Minibinder variants against ribosomal protein uL30

The target is uL30, a protein of the large ribosomal subunit of Pyrococcus furiosus. The site considered here is made mostly of loops, with a few strand and helix residues, and it mixes basic side chains with prolines, glycines and valines. The binder is a helical miniprotein of 91 residues.

Target sequence: MAKLAVIRIRGRVNVKRPVRDTLAMLRLHRVNHCVIVDDTPSYLGMLQKAKDYITWGEINAETLAKLIRKRGRLIGNKPVTDEYVKEKLGMTIEEFAQKVVNGEMSLKDLPNLKPVFRLHPPRGGFRGSKKRSFKEGGALGYRGEKINELIERML

Starting binder sequence: DLAAEIRREKRRLARALREFYRAEERARRAGLGGLPKAEDERLWSAYKDAYNDLSEGDDSDAGAELERLLERVLDLFDARAYRRALRIIAQ

This is the structural model for those sequences.
């Protein structure tokens, strides 16, 4: 089971209801918001339904650790620190990220972690048309491991 | 009030874009291949902070229109079309 990072890259204007409902179920209410989901058939079906508004791919442990450290937020909008993760889980952010990617733990295992990461705009843009899929040279849809470099440009 | 805050944040974003435009013009006139790293990082930080502050809009129709404007501004920034981006923000 792989962990997928999913980023919303197109906004709310003229979004048809089934897609809007799917984006809401993914908790992707705003552009540049990012969630982490499992690659279950249910989630993959949701990603395909919303594919014209999002991009996704397999996140690795190094990138997930950076995401948590730089953009992770607790209830009360406090940052995620090594001290907090050590206190709650007995490990570092990097160890936690590795266990999440390995399927040994879930992001929900860290108490009070907000389920959505609010990313900055990507340095260098999305490097492709927001009207075409990544496979066709655009920015939309599945991009595999290339999701990791995009996330790093949005930290 | 919300409208005043949006106008203030639009001016902040416009200022950041203008600084990018002027810095790139100075580098071009000096024959440089790009901005010095420290200046580029400072200008980017100011731009992204202004962009993010403005993008934290509400769920109203005004917020949706602002989100559309910001998507266009980002595309224009990536294309180095700073004057056009500034015109979009002024509207």
């Amino acid at each position: 089971m792989a962990k997928l990072a999913v980023i919303r890259i197109r906004g709310r204007v003229n979004v048809k209801r089934p897609v809007r409902d799917t984006l809401a179920m993914l908790r992707l209410h705003r552009v540049n918001h990012c969630v982490i989901v499992d690659d279950t058939p249910s989630y993959l079906g949701m990603l395909q339904k919303a594919k014209d508004y999002i991009t996704w791919g397999e996140i690795n442990a190094e990138t997930l650790a950076k995401l948590i450290r730089k953009r992770g937020r607790l209830i009360g909008n406090k940052p995620v620190t090594d001290e907090y993760v050590k206190e709650k889980l007995g490990m570092t952010i990097e160890e936690f990220a590795q266990k999440v990617v390995n399927g040994e733990m879930s992001l929900k295992d860290l108490p009070n972690l907000k389920p959505v990461f609010r990313l900055h705009p990507p340095r260098g843009g999305f490097r492709g048309s927001k009207k075409r899929s990544f496979k066709e040279g655009g920015a939309l849809g599945y991009r595999g491991e290339k999701i990791n470099e995009l996330i790093e440009r949005m930290l | 009030d919300l409208a005043a805050e949006i106008r203030r944040e639009k001016r902040r974003l416009a200022r950041a874009l203008r600084e990018f435009y002027r810095a790139e013009e100075r580098a071009r006139r000096a024959g440089l291949g790009g901005l010095p790293k420290a200046e580029d990082e400072r200008l980017w930080s100011a731009y992204k902070d202004a962009y993010n502050d403005l993008s934290e809009g509400d769920d109203s129709d005004a917020g949706a229109e602002l989100e559309r404007l910001l998507e266009r501004v980002l595309d224009l920034f990536d294309a180095r079309a700073y004057r056009r981006a500034l015109r979009i923000i002024a509207q």

All structures and binding effects here are computed rather than measured, so they may be mistaken. Each step makes one or more changes to the binder and is compared with the best design so far.

Step 1. Tyrosine 51 to lysine in helix 2 is paired with glycine 57 to asparagine in the following loop. The starting design has no reliable placement on the target, so neither old residue has known contacts. The pair is disfavored by the calculation and is dropped. The variant cannot be placed reliably either, leaving no contacts to explain the result.

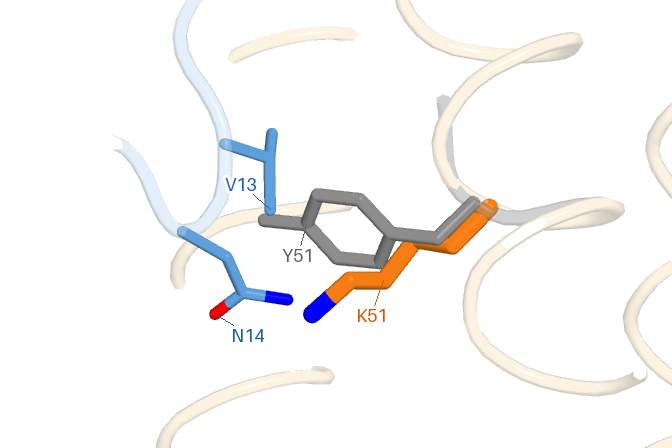
Tyrosine 51 to lysine near target Val13 and Asn14, with the old binder overlaid on the new pose, the old side chain gray, the new one orange and target residues blue. Here and below, any dashes link polar atoms that lie close in one sampled model; a bond that most other predictions lack is treated as absent in the text.

Step 2. The change is leucine 74 to phenylalanine in helix 3, again with no dependable contacts for the old residue. Predicted affinity stays about the same, and leucine remains. In the new model, Phe74 rests against target Pro121. Aromatic rings often pair well with proline, but this contact brings no evident advantage.

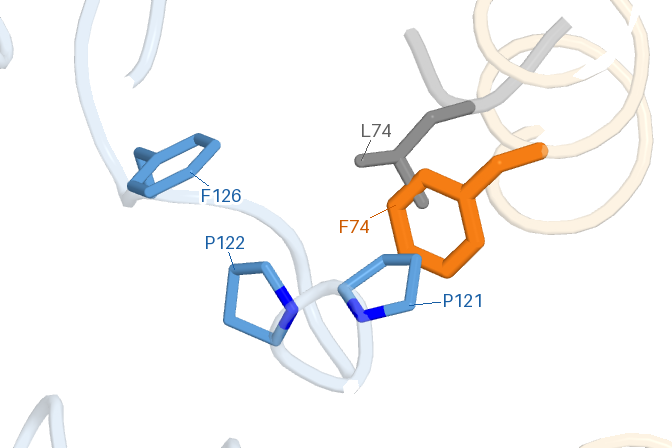
Leucine 74 to phenylalanine, with target Pro121, Pro122 and Phe126.

Step 3. Tryptophan 44 to tyrosine in helix 2, glycine 57 to valine in the loop and glutamate 71 to valine in helix 3 are made together. What the old residues touch in the starting design is unknown. The variant is inferior by the score and is set aside. Its position on the target is uncertain, and the loss cannot be assigned to any one change.

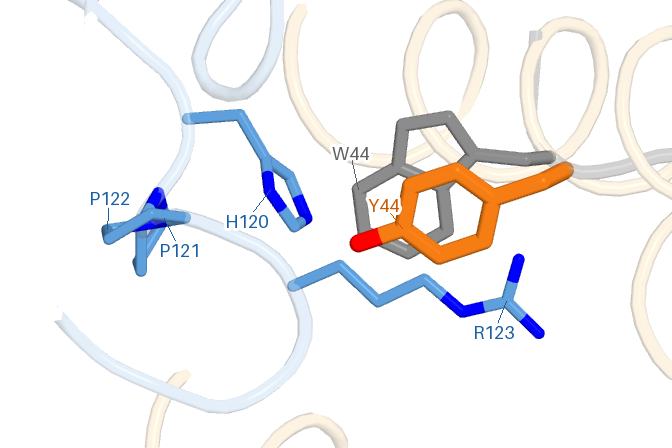
Tryptophan 44 to tyrosine, overlaid on the new pose, with target His120, Pro121, Pro122 and Arg123.

Step 4. This step combines asparagine 52 to glutamine and serine 55 to threonine, both in helix 2, with glycine 57 to valine. The old residues again have no established partners. The modelled interaction gets much stronger, and this becomes the best design so far. The binder now has a defined pose, in which Gln52 hydrogen bonds to target Arg71, His120 and the backbone of Arg118, and also lies against His120. Thr55 and Val57 make no consistent target contact. The longer reach of glutamine may bring its amide to these partners, but the other changes could matter by shaping the helix end and loop, so the credit belongs to the set.

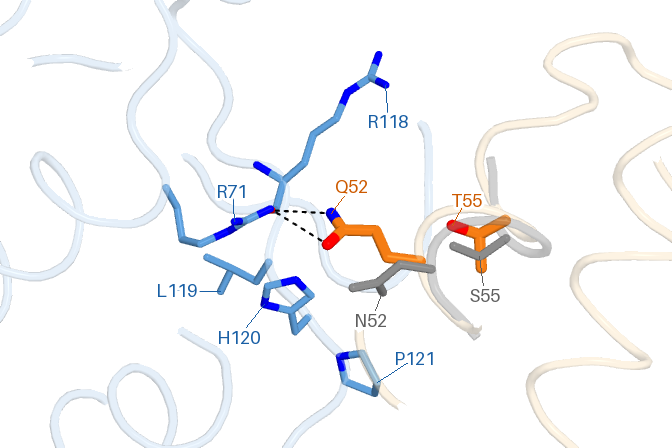
Asparagine 52 to glutamine and serine 55 to threonine, with target Arg71, Arg118 and His120.

Step 5. The changes are tryptophan 44 to tyrosine and lysine 48 to tryptophan in helix 2, plus glutamate 67 to asparagine in helix 3. Trp44 lies across target Pro121, Pro122 and Arg123. Lys48 contacts target His120 and Pro121 and hydrogen bonds to the Leu155 backbone. Glu67 sits against target Arg12 and Val31, bonds to their backbones and forms a salt bridge with Arg12. Predicted affinity decreases sharply, and the set is discarded. No dependable pose remains. Crowding by tryptophan at 48 is one possible cause, though all the changes disturb interface residues.

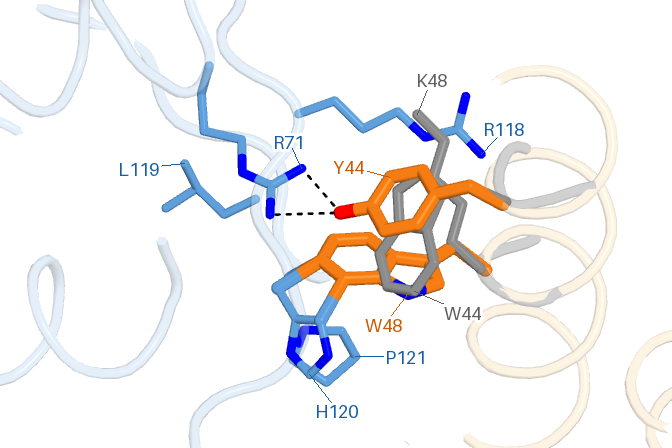
Lysine 48 to tryptophan and tryptophan 44 to tyrosine, overlaid on the new pose, with target Arg71, Arg118, His120 and Pro121.

Step 6. Helix 3 receives glutamate 67 to aspartate, phenylalanine 77 to glutamine and aspartate 78 to isoleucine. Glu67 engages target Arg12 and Val31, Phe77 has no regular target partner, and Asp78 grazes target Gly124 and Gly125. The combination is expected to hurt badly and is not kept. The model no longer settles on a placement. A shorter acid at 67, altered helix packing at 77 or lost polarity at 78 could each contribute.

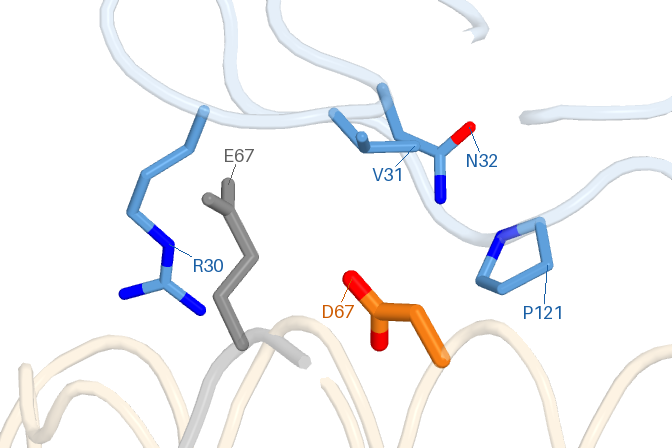
Glutamate 67 to aspartate, overlaid on the new pose, with target Arg30, Val31, Asn32 and Pro121.

Step 7. Glutamate 71 to histidine replaces a side chain that hydrogen bonds to the backbone of target Gly11. The modelled interaction gets weaker, so glutamate stays. His71 leans on target Val31 without that bond. Binder Thr55 and Glu67 gain polar contacts with target Arg30, while Glu67 loses its bond to the Val31 backbone. The new contacts apparently do not repay the lost backbone bonds.

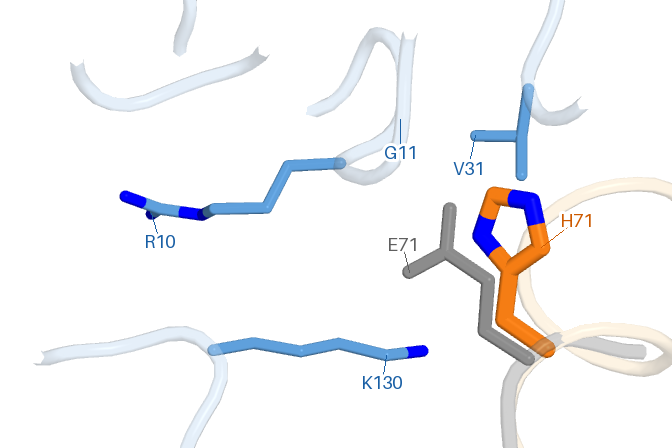
Glutamate 71 to histidine, with target Arg10, Gly11, Val31 and Lys130.

Step 8. Glutamate 71 to tyrosine alters the same partner of the target Gly11 backbone. The calculation strongly disfavors it, and it is dropped. The pose becomes too uncertain to assign contacts. Together with the histidine result, this suggests that a flexible acid suits this basic part of the target better than a ring does.

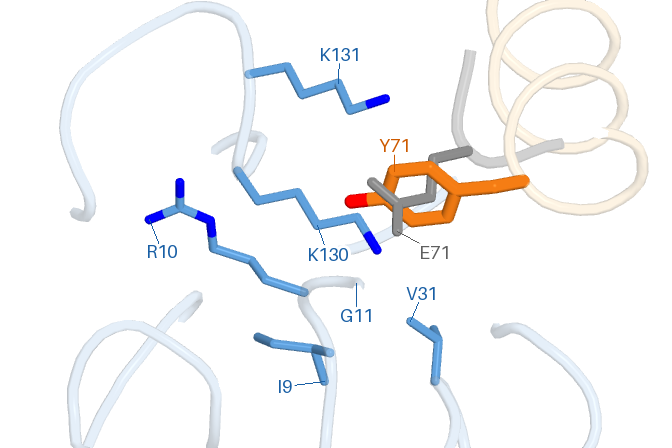
Glutamate 71 to tyrosine, with target Arg10, Gly11, Val31, Lys130 and Lys131.

Step 9. Lysine 48 to glycine removes the side chain that contacts target His120 and Pro121 and bonds to the Leu155 backbone. Predicted affinity increases, and the change is carried forward. Gly48 only brushes His120 and Pro121. Binder Gln52 trades its packing on target His120 for packing on Asn32, with new hydrogen bonds to Asn32 and the Val31 backbone. Binder Gly63 loses a backbone bond to target Arg12, and Glu67 stops packing there. Removing a long, positive side chain may let the helix sit more comfortably on a basic surface.

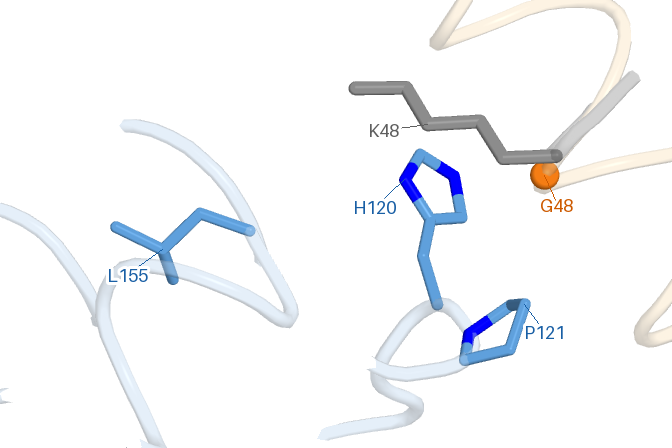
Lysine 48 to glycine, with target His120, Pro121 and Leu155.

Step 10. Glycine 48 to tyrosine comes with glutamate 71 to tryptophan and aspartate 78 to glutamine. Gly48 lightly touches target His120 and Pro121. In the best design so far, Glu71 forms a salt bridge with target Lys130, and Asp78 bonds to the backbones of target Gly124 and Gly125. This variant is far inferior by the score and is discarded. It has no trustworthy pose. Added bulk and the loss of both acids are plausible causes that this step cannot separate.

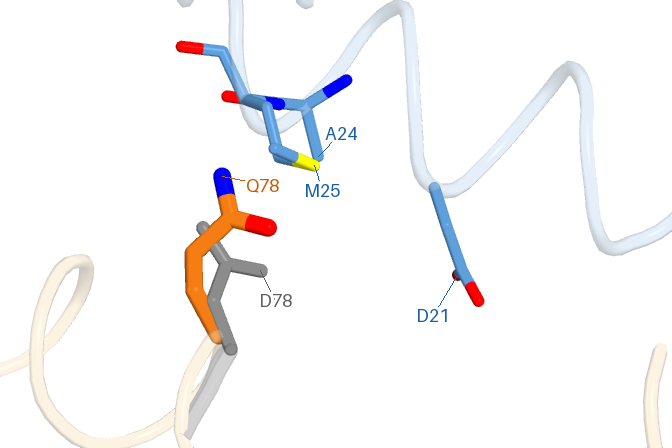
Aspartate 78 to glutamine, overlaid on the new pose, with target Asp21, Ala24 and Met25.

Step 11. Serine 45 to aspartate in helix 2 is paired with glycine 63 to leucine in helix 3. Ser45 just reaches target His120, and Gly63 has no persistent contact. The pair is favored by the calculation and joins the best design so far. Asp45 now rests on His120, and Leu63 lies against target Arg12 and Val13. Leucine offers nonpolar surface and may steady its helix, while aspartate complements the site's positive charge. Either or both could account for the gain.

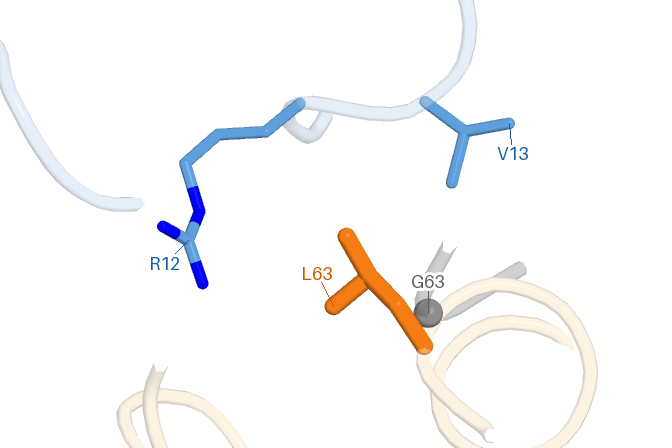
Glycine 63 to leucine, with target Arg12 and Val13.

Step 12. The changes are tryptophan 44 to histidine and glycine 48 to tryptophan. Trp44 covers target Pro121 and Arg123 and bonds to the Leu155 backbone, while Gly48 skims target His120 and Pro121. The modelled interaction gets much weaker, and neither change is kept. The binder loses its defined placement. Every variant with a large ring at 48 has fared this way, which suggests limited room, although each also carries other changes.

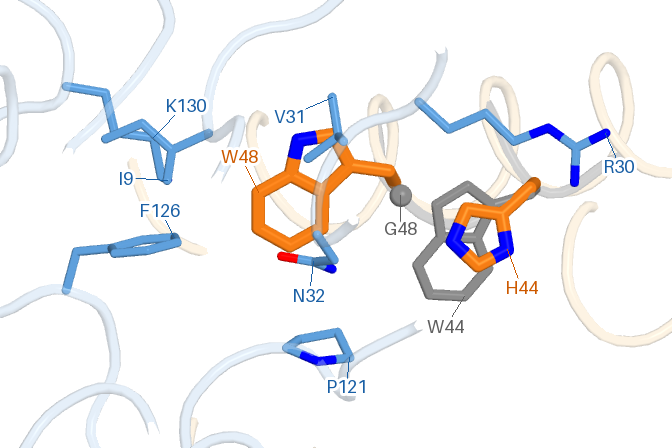
Glycine 48 to tryptophan and tryptophan 44 to histidine, overlaid on the new pose, with target Val31, Asn32, Pro121 and Phe126.

Step 13. Aspartate 58 to glutamine alters a loop residue that forms a salt bridge with target Arg12. The change is expected to hurt, so aspartate stays. Gln58 meets Arg12 through a backbone hydrogen bond, and binder Asp59 takes over the salt bridge. Binder Gln52 and Thr55 gain some packing, but Leu63 leaves target Arg12 and Val13, and Glu67 loses its bond to the Arg12 backbone. Asp58 may hold the arginine in an arrangement that also suits helix 3.

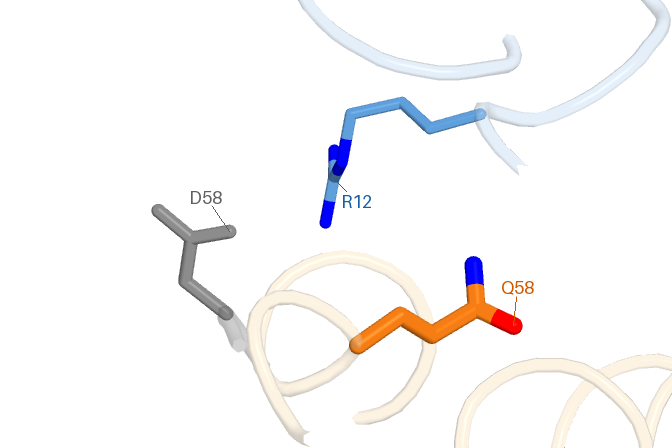
Aspartate 58 to glutamine, overlaid on the new pose, with target Arg12.

Step 14. Glutamine 52 to glycine removes a side chain that lies against target Asn32 and hydrogen bonds to it and to the Val31 backbone. The score is essentially level, and glutamine is retained. Gly52 makes only glancing contact with target Arg118. Binder Asp49 gains a backbone bond to Arg118, Glu56 moves its salt bridge from target Arg118 to Arg30, and Trp44 loses its packing on target Pro121. The interface seems able to compensate, so Gln52 is dispensable in this background.

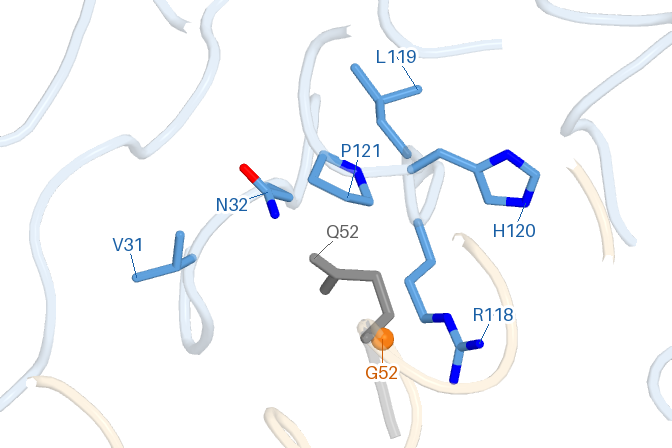
Glutamine 52 to glycine, with target Val31, Asn32, Arg118 and His120.

Step 15. Glutamate 67 to histidine replaces a residue that touches target Gly11 and bonds to the Arg12 backbone. Predicted affinity hardly moves, and the change is not adopted. His67 only grazes target Val31. Binder Leu63 loses contact with target Arg12 and Val13, while Gln52 gains packing and a backbone bond with target Arg118. These gains and losses may roughly cancel.

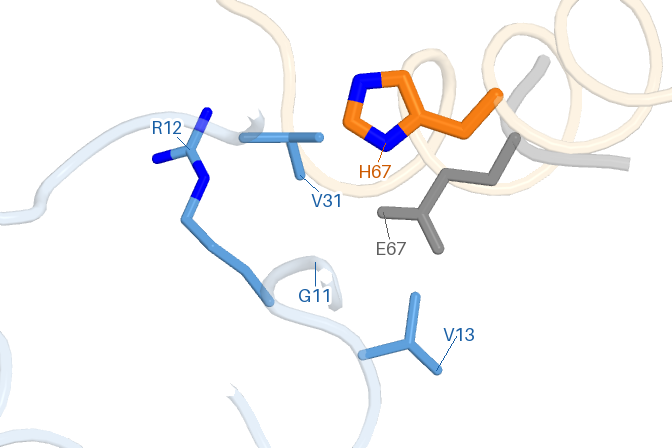
Glutamate 67 to histidine, with target Gly11, Arg12, Val13 and Val31.

Step 16. Glutamate 56 to glutamine in helix 2 accompanies glutamate 67 to valine. Glu56 sits among target Arg30, His33 and Arg118, with a hydrogen bond to His33 and a salt bridge to Arg118. Glu67 meets target Gly11 and the Arg12 backbone. The pair is heavily disfavored by the calculation and is dropped. No reliable pose emerges. Neutralizing an acid in a basic cluster could be costly, but so could valine, which is short, nonpolar and less suited to a helix.

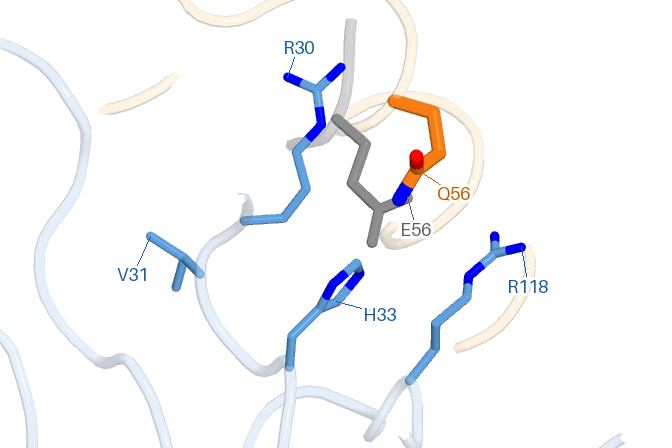
Glutamate 56 to glutamine, with target Arg30, Val31, His33 and Arg118.

Step 17. Tryptophan 44 to tyrosine is combined with glutamate 67 to tyrosine. Trp44 contacts target Pro121, Arg123 and the Leu155 backbone, and Glu67 contacts target Gly11 and the Arg12 backbone. The modelled interaction is about as strong as before, so the best design so far stands. Tyr44 lies on Arg123 and bonds to the Pro121 backbone. Tyr67 keeps the Arg12 backbone bond and spreads over target Gly11, Val13 and Val31, while binder Leu63 gives up Val13. Each tyrosine appears to supply a similar mix of packing and hydrogen bonding to the residue it replaces.

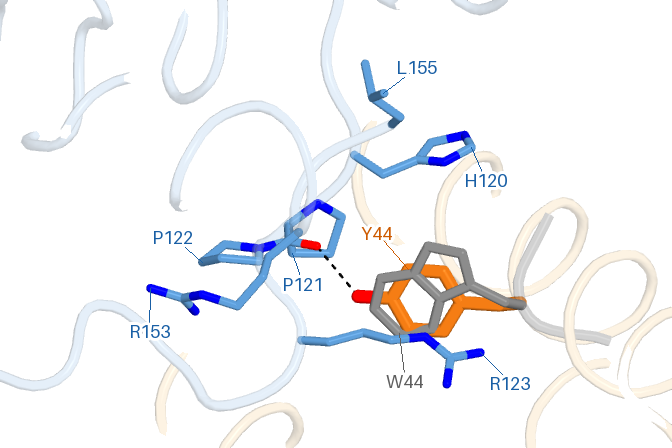
Tryptophan 44 to tyrosine, with target Pro121, Pro122, Arg123 and Leu155.

The best design overall is the one from step 11. It carries Gln52, Thr55 and Val57 from step 4, Gly48 from step 9, and Asp45 and Leu63 from step 11. It is far superior to the start by the score, and its interface is predicted with confidence.

Final binder sequence: DLAAEIRREKRRLARALREFYRAEERARRAGLGGLPKAEDERLWDAYGDAYQDLTEVDDSDALAELERLLERVLDLFDARAYRRALRIIAQ

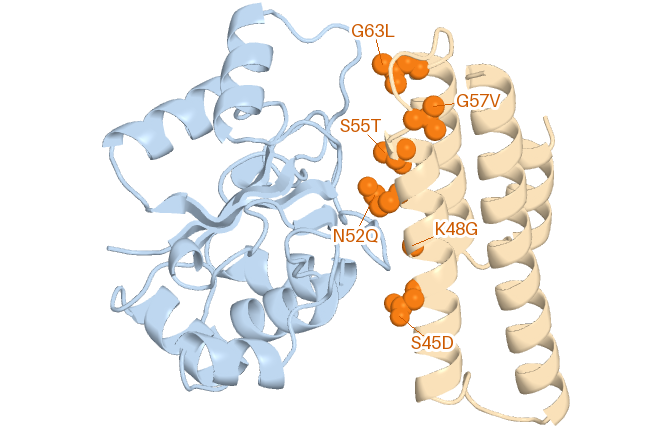
The whole final complex, with the target pale blue, the binder pale orange and side chains that differ from the start as orange spheres.

The predictions favor a binder that presents acids along helices 2 and 3 and the loop between them. In the final model, binder Asp40 pairs with target Arg123, Asp53 and Glu56 with Arg118, Asp58 with Arg12, and Glu71 with Lys130. Binder Asp45 and Asp49 meet target His120, and Asp78 bonds to the target backbone at Gly124 and Gly125. Single changes support the acids at 58 and 71, whereas the evidence at 56 and 78 comes from combined changes.

The favored designs also cover the target's nonpolar patches. Binder Trp44, Tyr51 and Leu74 gather around target Pro121, and binder Leu63 and Ala64 lie on target Val13. At binder position 48, facing target His120 and Pro121, glycine is preferred to lysine. There is latitude elsewhere: glycine at 52, histidine at 67, and tyrosines at 44 and 67 together all leave predicted affinity about level, as does phenylalanine at 74 in the starting design. The calculations argue against rings at 71 and a neutral amide at 58 and, less directly, against bulky aromatics at 48 or removing the acids at 56 and 78.